The binder covers a surface of a Pseudomonadaceae DUF2268 domain-containing protein where helical leucines and aromatic side chains are bordered by polar residues and the exposed backbone of the C-terminal tail. It is a 69-residue minibinder with two helices joined by an acidic loop. All structures and binding effects here are computed, not measured.

Target sequence: MQYLQLDCPQLQRLLLGTLLCMSSLPTSRRAADAVGPFAIPPRLHTLIWDDYLAFQPDLASKVRGLASQHCFLTDPHAELGYNLGYAAAIAWLVYQRQHMLPKAGASLASLARIWEASYPHRGGHAEDFRRAWRSN

Starting binder sequence: DEESAEDLEILRIMVEGFIMLLYIVYEIALEENEDDDDDDDFSPETIARIYRKVIRIFLIVYREFRRRR

Predicted starting complex, target first:
Amino acid sequence: MQYLQLDCPQLQRLLLGTLLCMSSLPTSRRAADAVGPFAIPPRLHTLIWDDYLAFQPDLASKVRGLASQHCFLTDPHAELGYNLGYAAAIAWLVYQRQHMLPKAGASLASLARIWEASYPHRGGHAEDFRRAWRSN
Amino acid sequence: DEESAEDLEILRIMVEGFIMLLYIVYEIALEENEDDDDDDDFSPETIARIYRKVIRIFLIVYREFRRRR
């Protein structure tokens, strides 16, 4: 996480909670084509590169550096399925490009509302995020 | 050979991602010392449960990697 300066505690909690939530949601609550444990839709993955990272070359270089050297060139969406560090960075950009990063001291309830409002799910609720922390 | 080198790269990447997640859980556990969170959210039982979920996620990712090979 320090590689991209993602060592803010609330951001780490948001990203871990996103992972736990998306990996436990039933498929009907995720986009049908979502990829990997962060359940990132390929269209959103492409949008982040084409409409956001394309205009921030230093950040784009750092994010590219998290991806594989060769496999990413052939099938960049597959990277989301096995590269948890890269997928976490893309999930972070889902929040960042919408200006939805948590404030210092944000509660779990506040993080859950950020996820509900800004992360791609289908009919998910903030309670799904909170429950992912507490259930088996 | 080239396929073996790519498999090793992907495996290394999966392990690095797993270690990253374990480190995040560890840092959250250290923050248990601060009195601004719900105790139920960061009890030793809750932390252990989160570790098990992270391990489960890694195993799913690993199984999918093996299936494609």

Each variant changes the baseline, meaning the best binder so far, and is compared with it.

Binder Ile24 rests against target Gln12 and Leu16, and Ile50 against target Leu20 and Trp133. What does I24A+I50K do?

Prediction: Predicted binding is much weaker. The variant cannot be placed reliably, so its contacts are unknown. Shrinking one hydrophobic side chain and putting a charge against a nonpolar patch could both contribute.

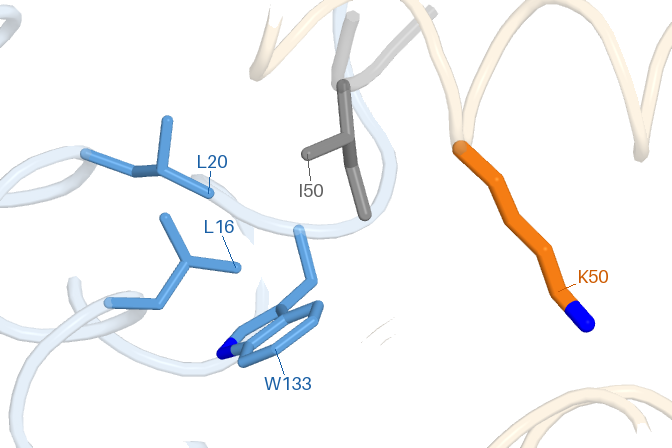
I50K, overlaid on the earlier pose, with the old side chain gray, the new one orange, and target Leu16, Leu20 and Trp133 blue. Here and below, any dashes link polar atoms that lie close in one sampled model; the text follows the consensus of the predictions, so the two can differ.

Phe42 in the binder's loop touches target Arg13 and Trp133; Ile57 in helix 2 touches target Leu19, Ser23 and Pro37. How does F42M+I57W fare?

Prediction: The pair gives much weaker predicted binding. Met42 keeps only Trp133 and Trp57 only Pro37, suggesting that neither matches the original shape.

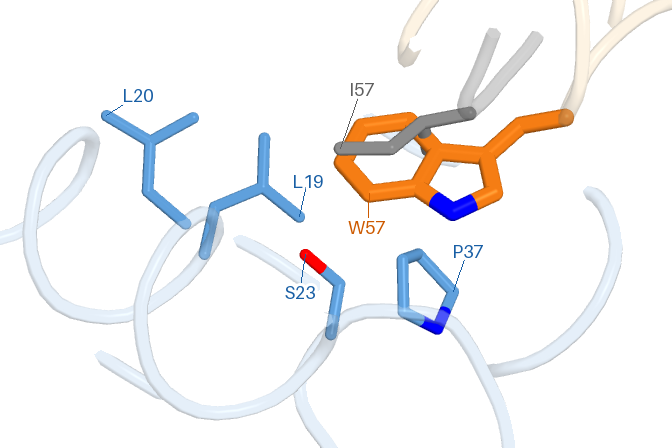
I57W beside target Leu19, Ser23 and Pro37.

Binder Lys53 contacts target Leu20 and Asn136 and hydrogen-bonds to the backbone of Ala132 and Ser135. With Ile24 on target Gln12 and Leu16, what follows from I24M+K53R?

Prediction: Predicted binding is stronger, and both changes enter the baseline. Arg53 keeps lysine's contacts and adds a hydrogen bond to the Leu20 backbone, while Met24 touches only Gln12. Arginine's broader array of donors probably helps, though its effect is not isolated.

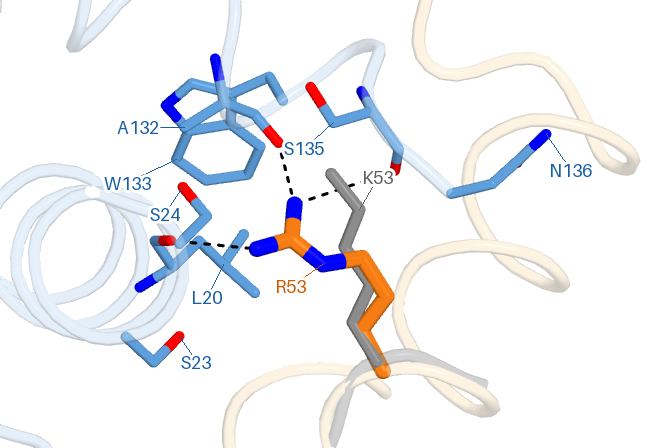
K53R among target Leu20, Ala132, Ser135 and Asn136.

Binder Asp40, in the loop, has no lasting partner, while Arg53 bridges the target backbone at Leu20, Ala132 and Ser135. What about D40Y+R53F?

Prediction: Binding is predicted to weaken. Tyr40 gains target Arg13, Ser107 and Leu108, and Phe53 lies against target Leu20, Ser23 and Asn136. These contacts apparently cannot repay arginine's lost hydrogen bonds.

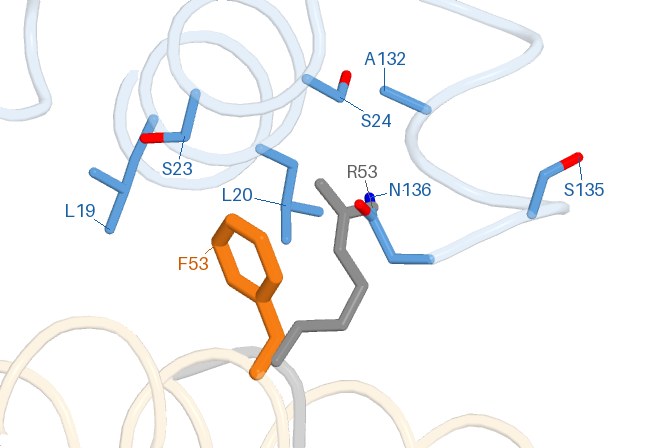
R53F near target Leu20, Ser23 and Asn136.

Starting again from the binder's free Asp40 and backbone-bonded Arg53, how does D40N+R53Y compare?

Prediction: Much weaker binding is predicted. Asn40 remains unengaged, and Tyr53 bonds to the backbone of target Ser23 instead of arginine's partners. A hydroxyl probably cannot reproduce the bridge.

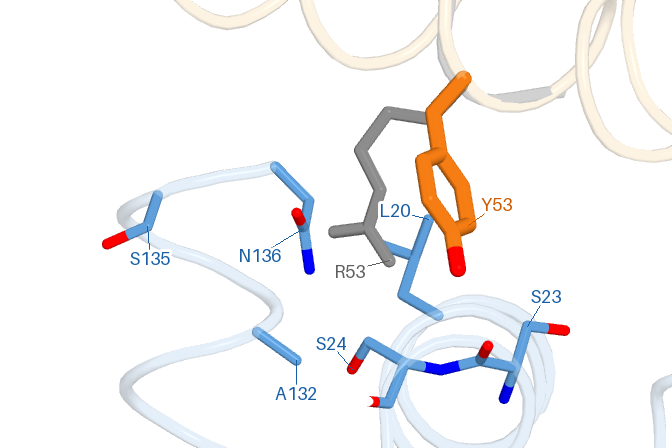
R53Y with target Leu20, Ser23, Ala132 and Ser135.

Binder Met24 meets target Gln12, and Val61 in helix 2 meets target Pro37 and Tyr82. What is the effect of M24S+V61L?

Prediction: Predicted binding weakens greatly. Ser24 makes no stable contact, and Leu61 trades Tyr82 for target Leu84. Serine may be too short, or leucine may fit poorly.

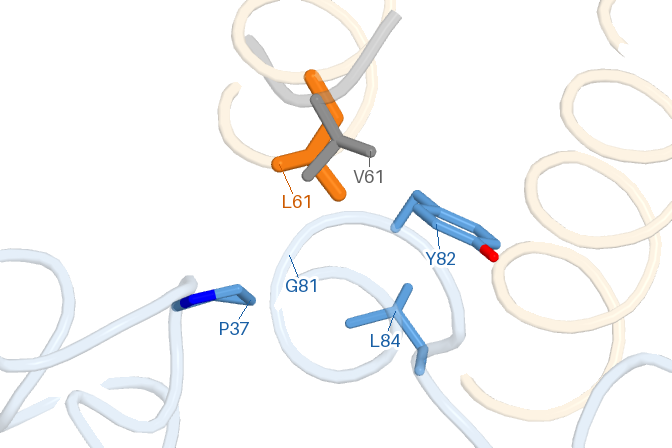
V61L beside target Pro37, Tyr82 and Leu84.

What happens with M24Q+R56L, given that binder Met24 lies on target Gln12 and Arg56 only grazes target Asn136?

Prediction: This variant's predicted binding is far weaker. Gln24 merely brushes target Met1, and Leu56 has no partner. Binder Glu27 loses its hydrogen bond to Gln12, and Arg53 those to target Leu20 and Ala132, so the cost may be partly indirect.

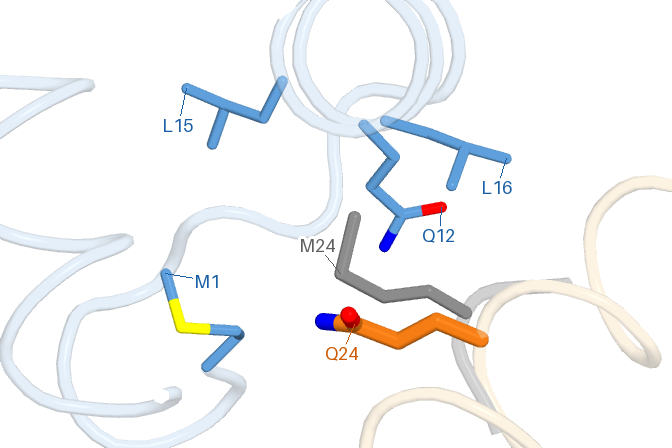
M24Q near target Met1, Gln12 and Leu16.

Binder Arg53 bonds to the target backbone, and Arg56, a helical turn away, skims target Asn136. Where does R53S+R56H lead?

Prediction: It leads to weaker predicted binding. Ser53 scarcely reaches target Leu20 and Asn136, and His56 holds nothing. Serine is probably too short to span the backbone groups.

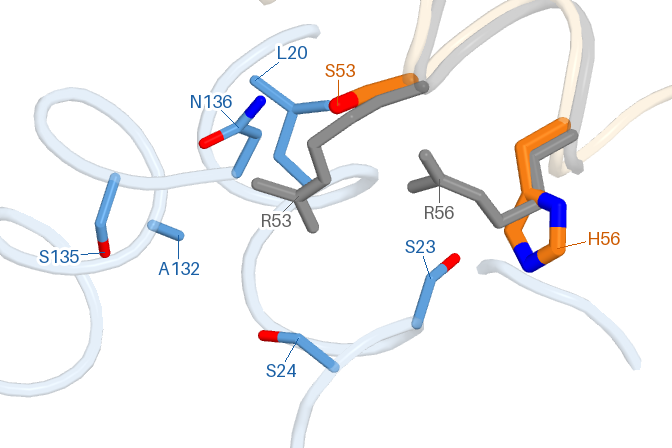
R53S+R56H facing target Leu20, Ser135 and Asn136.

Binder Ile50 covers target Leu20 and Trp133, next to the backbone bridge of Arg53. How does I50V+R53Y perform?

Prediction: Predicted binding is much weaker. Val50 loses Leu20, and Tyr53 touches target Leu20, Ser23 and Asn136 without hydrogen bonding. Reduced packing and the missing bridge may both matter.

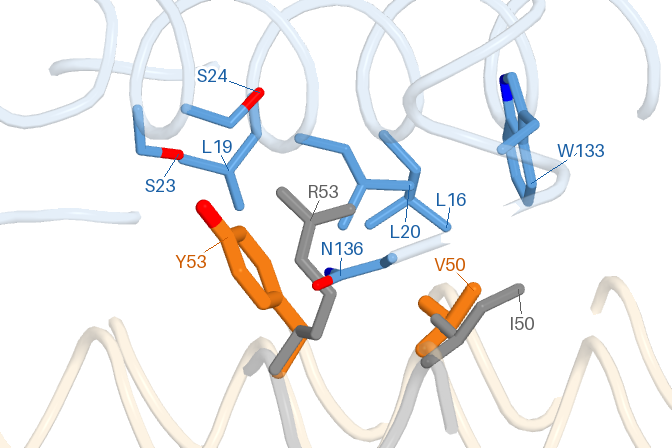
I50V+R53Y with target Leu20, Ser23 and Trp133.

Binder Leu21 in helix 1 contacts target Leu19 and Leu84, while Ile57 contacts target Leu19, Ser23 and Pro37. What does L21M+I57V bring?

Prediction: The result is weaker predicted binding. Met21 keeps Leu84, and Val57 touches Pro37 and Leu84. Both leave Leu19, suggesting that shape matters here as well as hydrophobicity.

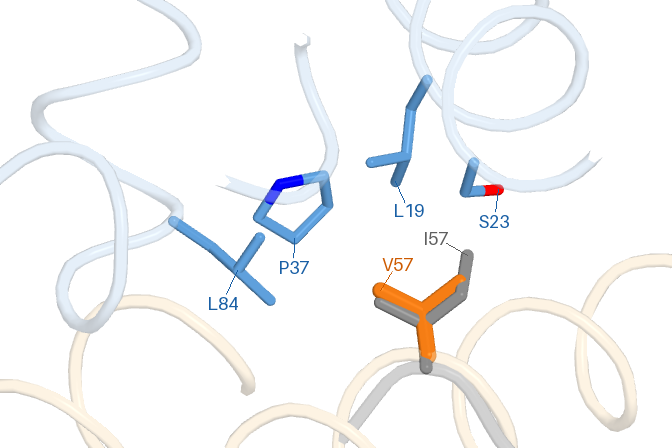
I57V among target Leu19, Ser23, Pro37 and Leu84.

Binder Arg49 bonds to the backbone of target Arg134 and touches Ser135 and Asn136. With Ile57 on target Leu19, Ser23 and Pro37, what does R49Y+I57H do?

Prediction: Binding is predicted to be far weaker. Tyr49 lies along target Trp133, Arg134 and Ser135 without the hydrogen bond, His57 keeps only Pro37, and binder Arg53 loses its Ser135 bond. The more polar histidine may suit the Leu19 patch poorly.

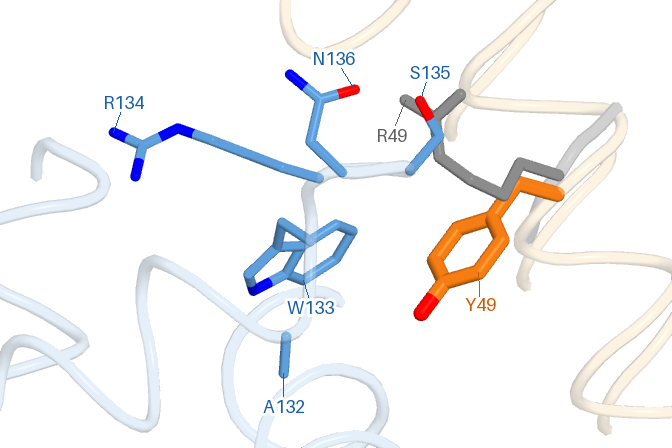
R49Y alongside target Trp133, Arg134 and Ser135.

In helix 1, binder Gly17 lightly touches target Leu84 and Gly85, and Ile28 sits on target Gln12, Arg13 and Leu16. What comes of G17K+I28Q?

Prediction: Predicted binding becomes much weaker. The binder shifts, Lys17 finds no partner, and Gln28 moves to target Pro9. Crowding at 17 or lost hydrophobic packing at 28 could be responsible.

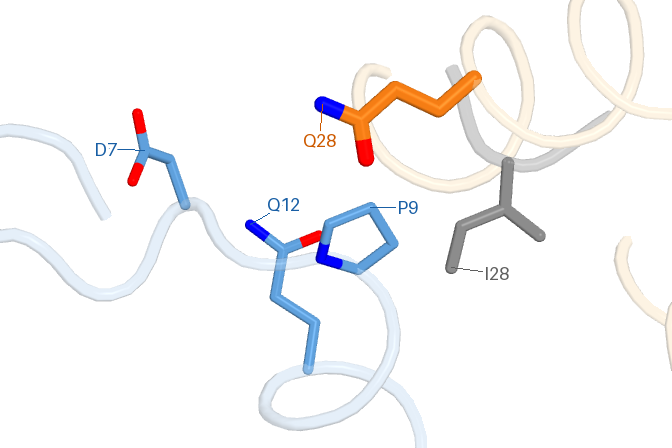
I28Q near target Asp7, Pro9 and Gln12, with the old binder overlaid on the new pose.

Binder Ile13 contacts target Ser68, Tyr82 and Asn83, and loop residue Glu31 contacts target Pro9. How does I13N+E31A fare?

Prediction: Predicted binding is about the same, and the baseline stays. Asn13 keeps Asn83, Ala31 grazes target Arg13, and binder Glu6 gains target Cys71. The lost contacts may be minor or compensated.

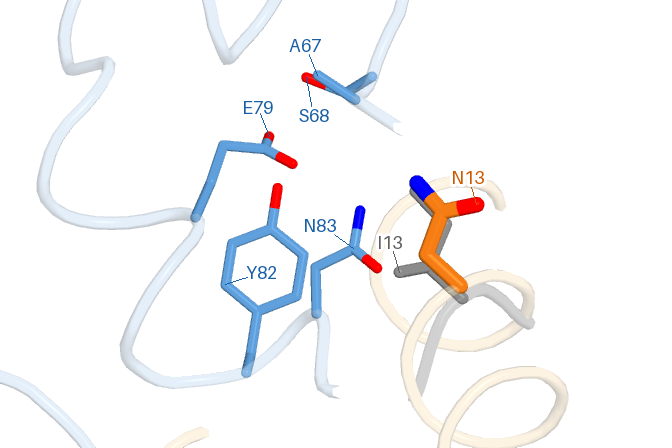
I13N beside target Ser68, Tyr82 and Asn83.

Binder Glu32 brushes target Arg13, while Arg49 bonds to the backbone of target Arg134. What about E32Y+R49L?

Prediction: Little changes in predicted binding, and neither change is kept. Tyr32 has no stable partner and Leu49 only skims Arg134, so this backbone bond appears dispensable.

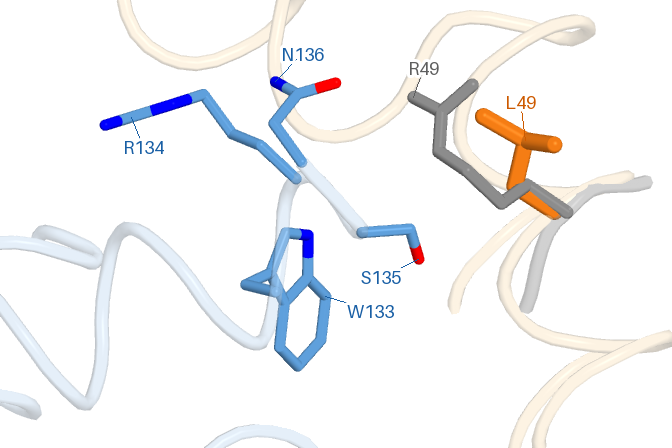
R49L near target Arg134, Ser135 and Asn136.

Binder Ile28 touches target Gln12, Arg13 and Leu16, whereas Ile60 in helix 2 is unengaged. What is the effect of I28V+I60R?

Prediction: Stronger binding is predicted, and this becomes the baseline. Val28 keeps those partners and adds target Trp133, Arg60 grazes target Ser23 and Pro37, and binder Arg56 gains a bond to the target Asn136 backbone. Valine may seat more closely, or arginine may suit an exposed edge; the pair cannot separate these.

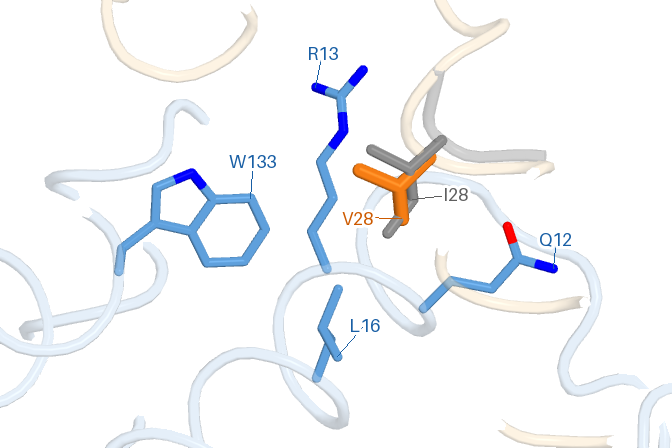
I28V among target Gln12, Arg13, Leu16 and Trp133.

Binder Phe42 rests on target Arg13 and Trp133, and Arg53 still bridges the target backbone. What follows from F42S+R53Q?

Prediction: Predicted binding is weaker. Ser42 disengages, and Gln53 touches target Leu20 and Asn136 without the backbone bonds. Losing either the ring or the bridge could explain it.

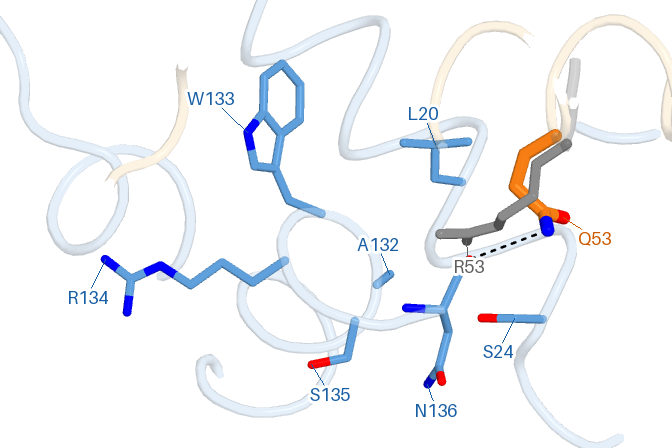
R53Q with target Leu20, Ala132, Ser135 and Asn136.

Binder Glu27 hydrogen-bonds to target Gln12, while Leu30, also in helix 1, has no partner. How does E27N+L30R compare?

Prediction: Predicted binding is essentially unchanged, so the baseline stands. Asn27 just reaches Gln12 and Arg30 stays free, suggesting that the lost bond contributes little.

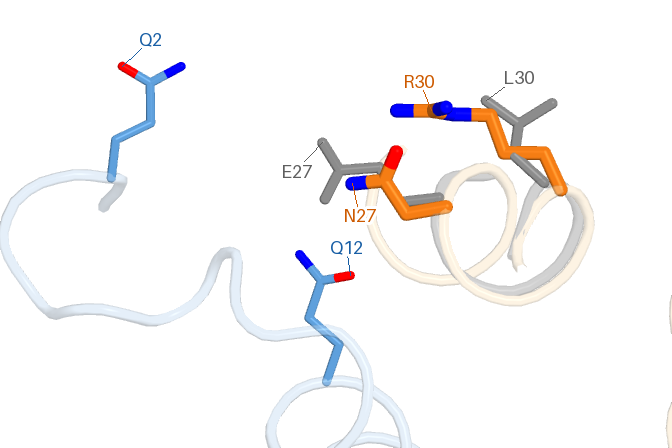
E27N+L30R near target Gln2 and Gln12.

Binder Gly17 skims target Leu84 and Gly85, and loop residue Asp36 skims target Ser107. What does G17W+D36N do?

Prediction: Binding is predicted to be weaker. Trp17 contacts target Met1, Leu66, Leu84 and Gly85 and bonds to Asn83, while Asn36 still brushes Ser107. Those gains do not explain the outcome, but binder Met20 loses target Met1, so the ring may displace its neighbours.

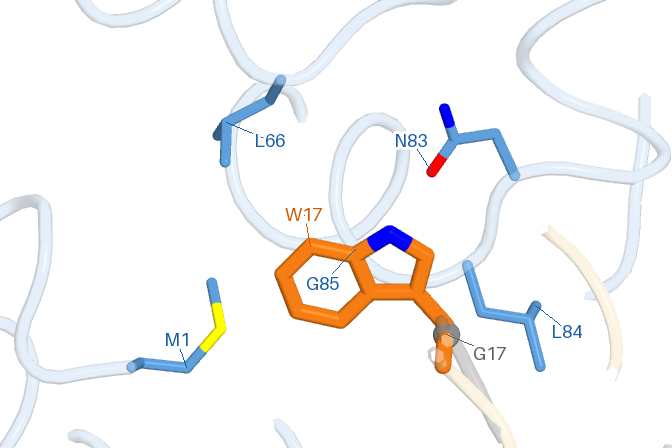
G17W among target Met1, Leu66, Asn83, Leu84 and Gly85.

The best design carries I24M+I28V+K53R+I60R. Its interface is confidently modelled, and its predicted binding is much stronger than the starting design's.

Final binder sequence: DEESAEDLEILRIMVEGFIMLLYMVYEVALEENEDDDDDDDFSPETIARIYRRVIRIFLRVYREFRRRR

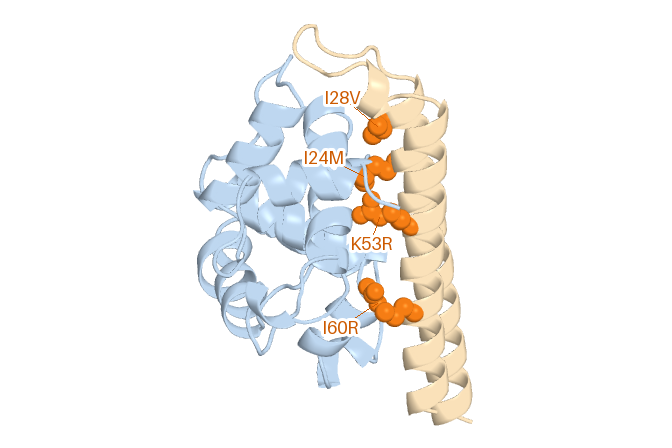
The final complex, with the target pale blue, the binder pale orange and the changed side chains as orange spheres.

The predictions favor a closely fitted hydrophobic face beside hydrogen bonds to the target backbone, although paired changes make each position's role an inference. On the binder, they favor arginine at 53 to bridge target Leu20, Ala132 and Ser135. Around it, they favor Ile50 on target Leu20 and Trp133, Phe42 on target Arg13 and Trp133, Leu21 and Ile57 on target Leu19, and Val61 on target Pro37 and Tyr82. Binder Met24 and Val28 supply nonpolar cover for target Gln12 and Leu16, with Arg60 at the interface's edge.

Binder positions 13, 27, 30, 31 and 32 appear tolerant, and 49 accepts leucine. The predictions argue against aromatic or shorter neutral residues at 53, rings at 57, bulk at 17, lysine at 50, and small or polar residues at 24.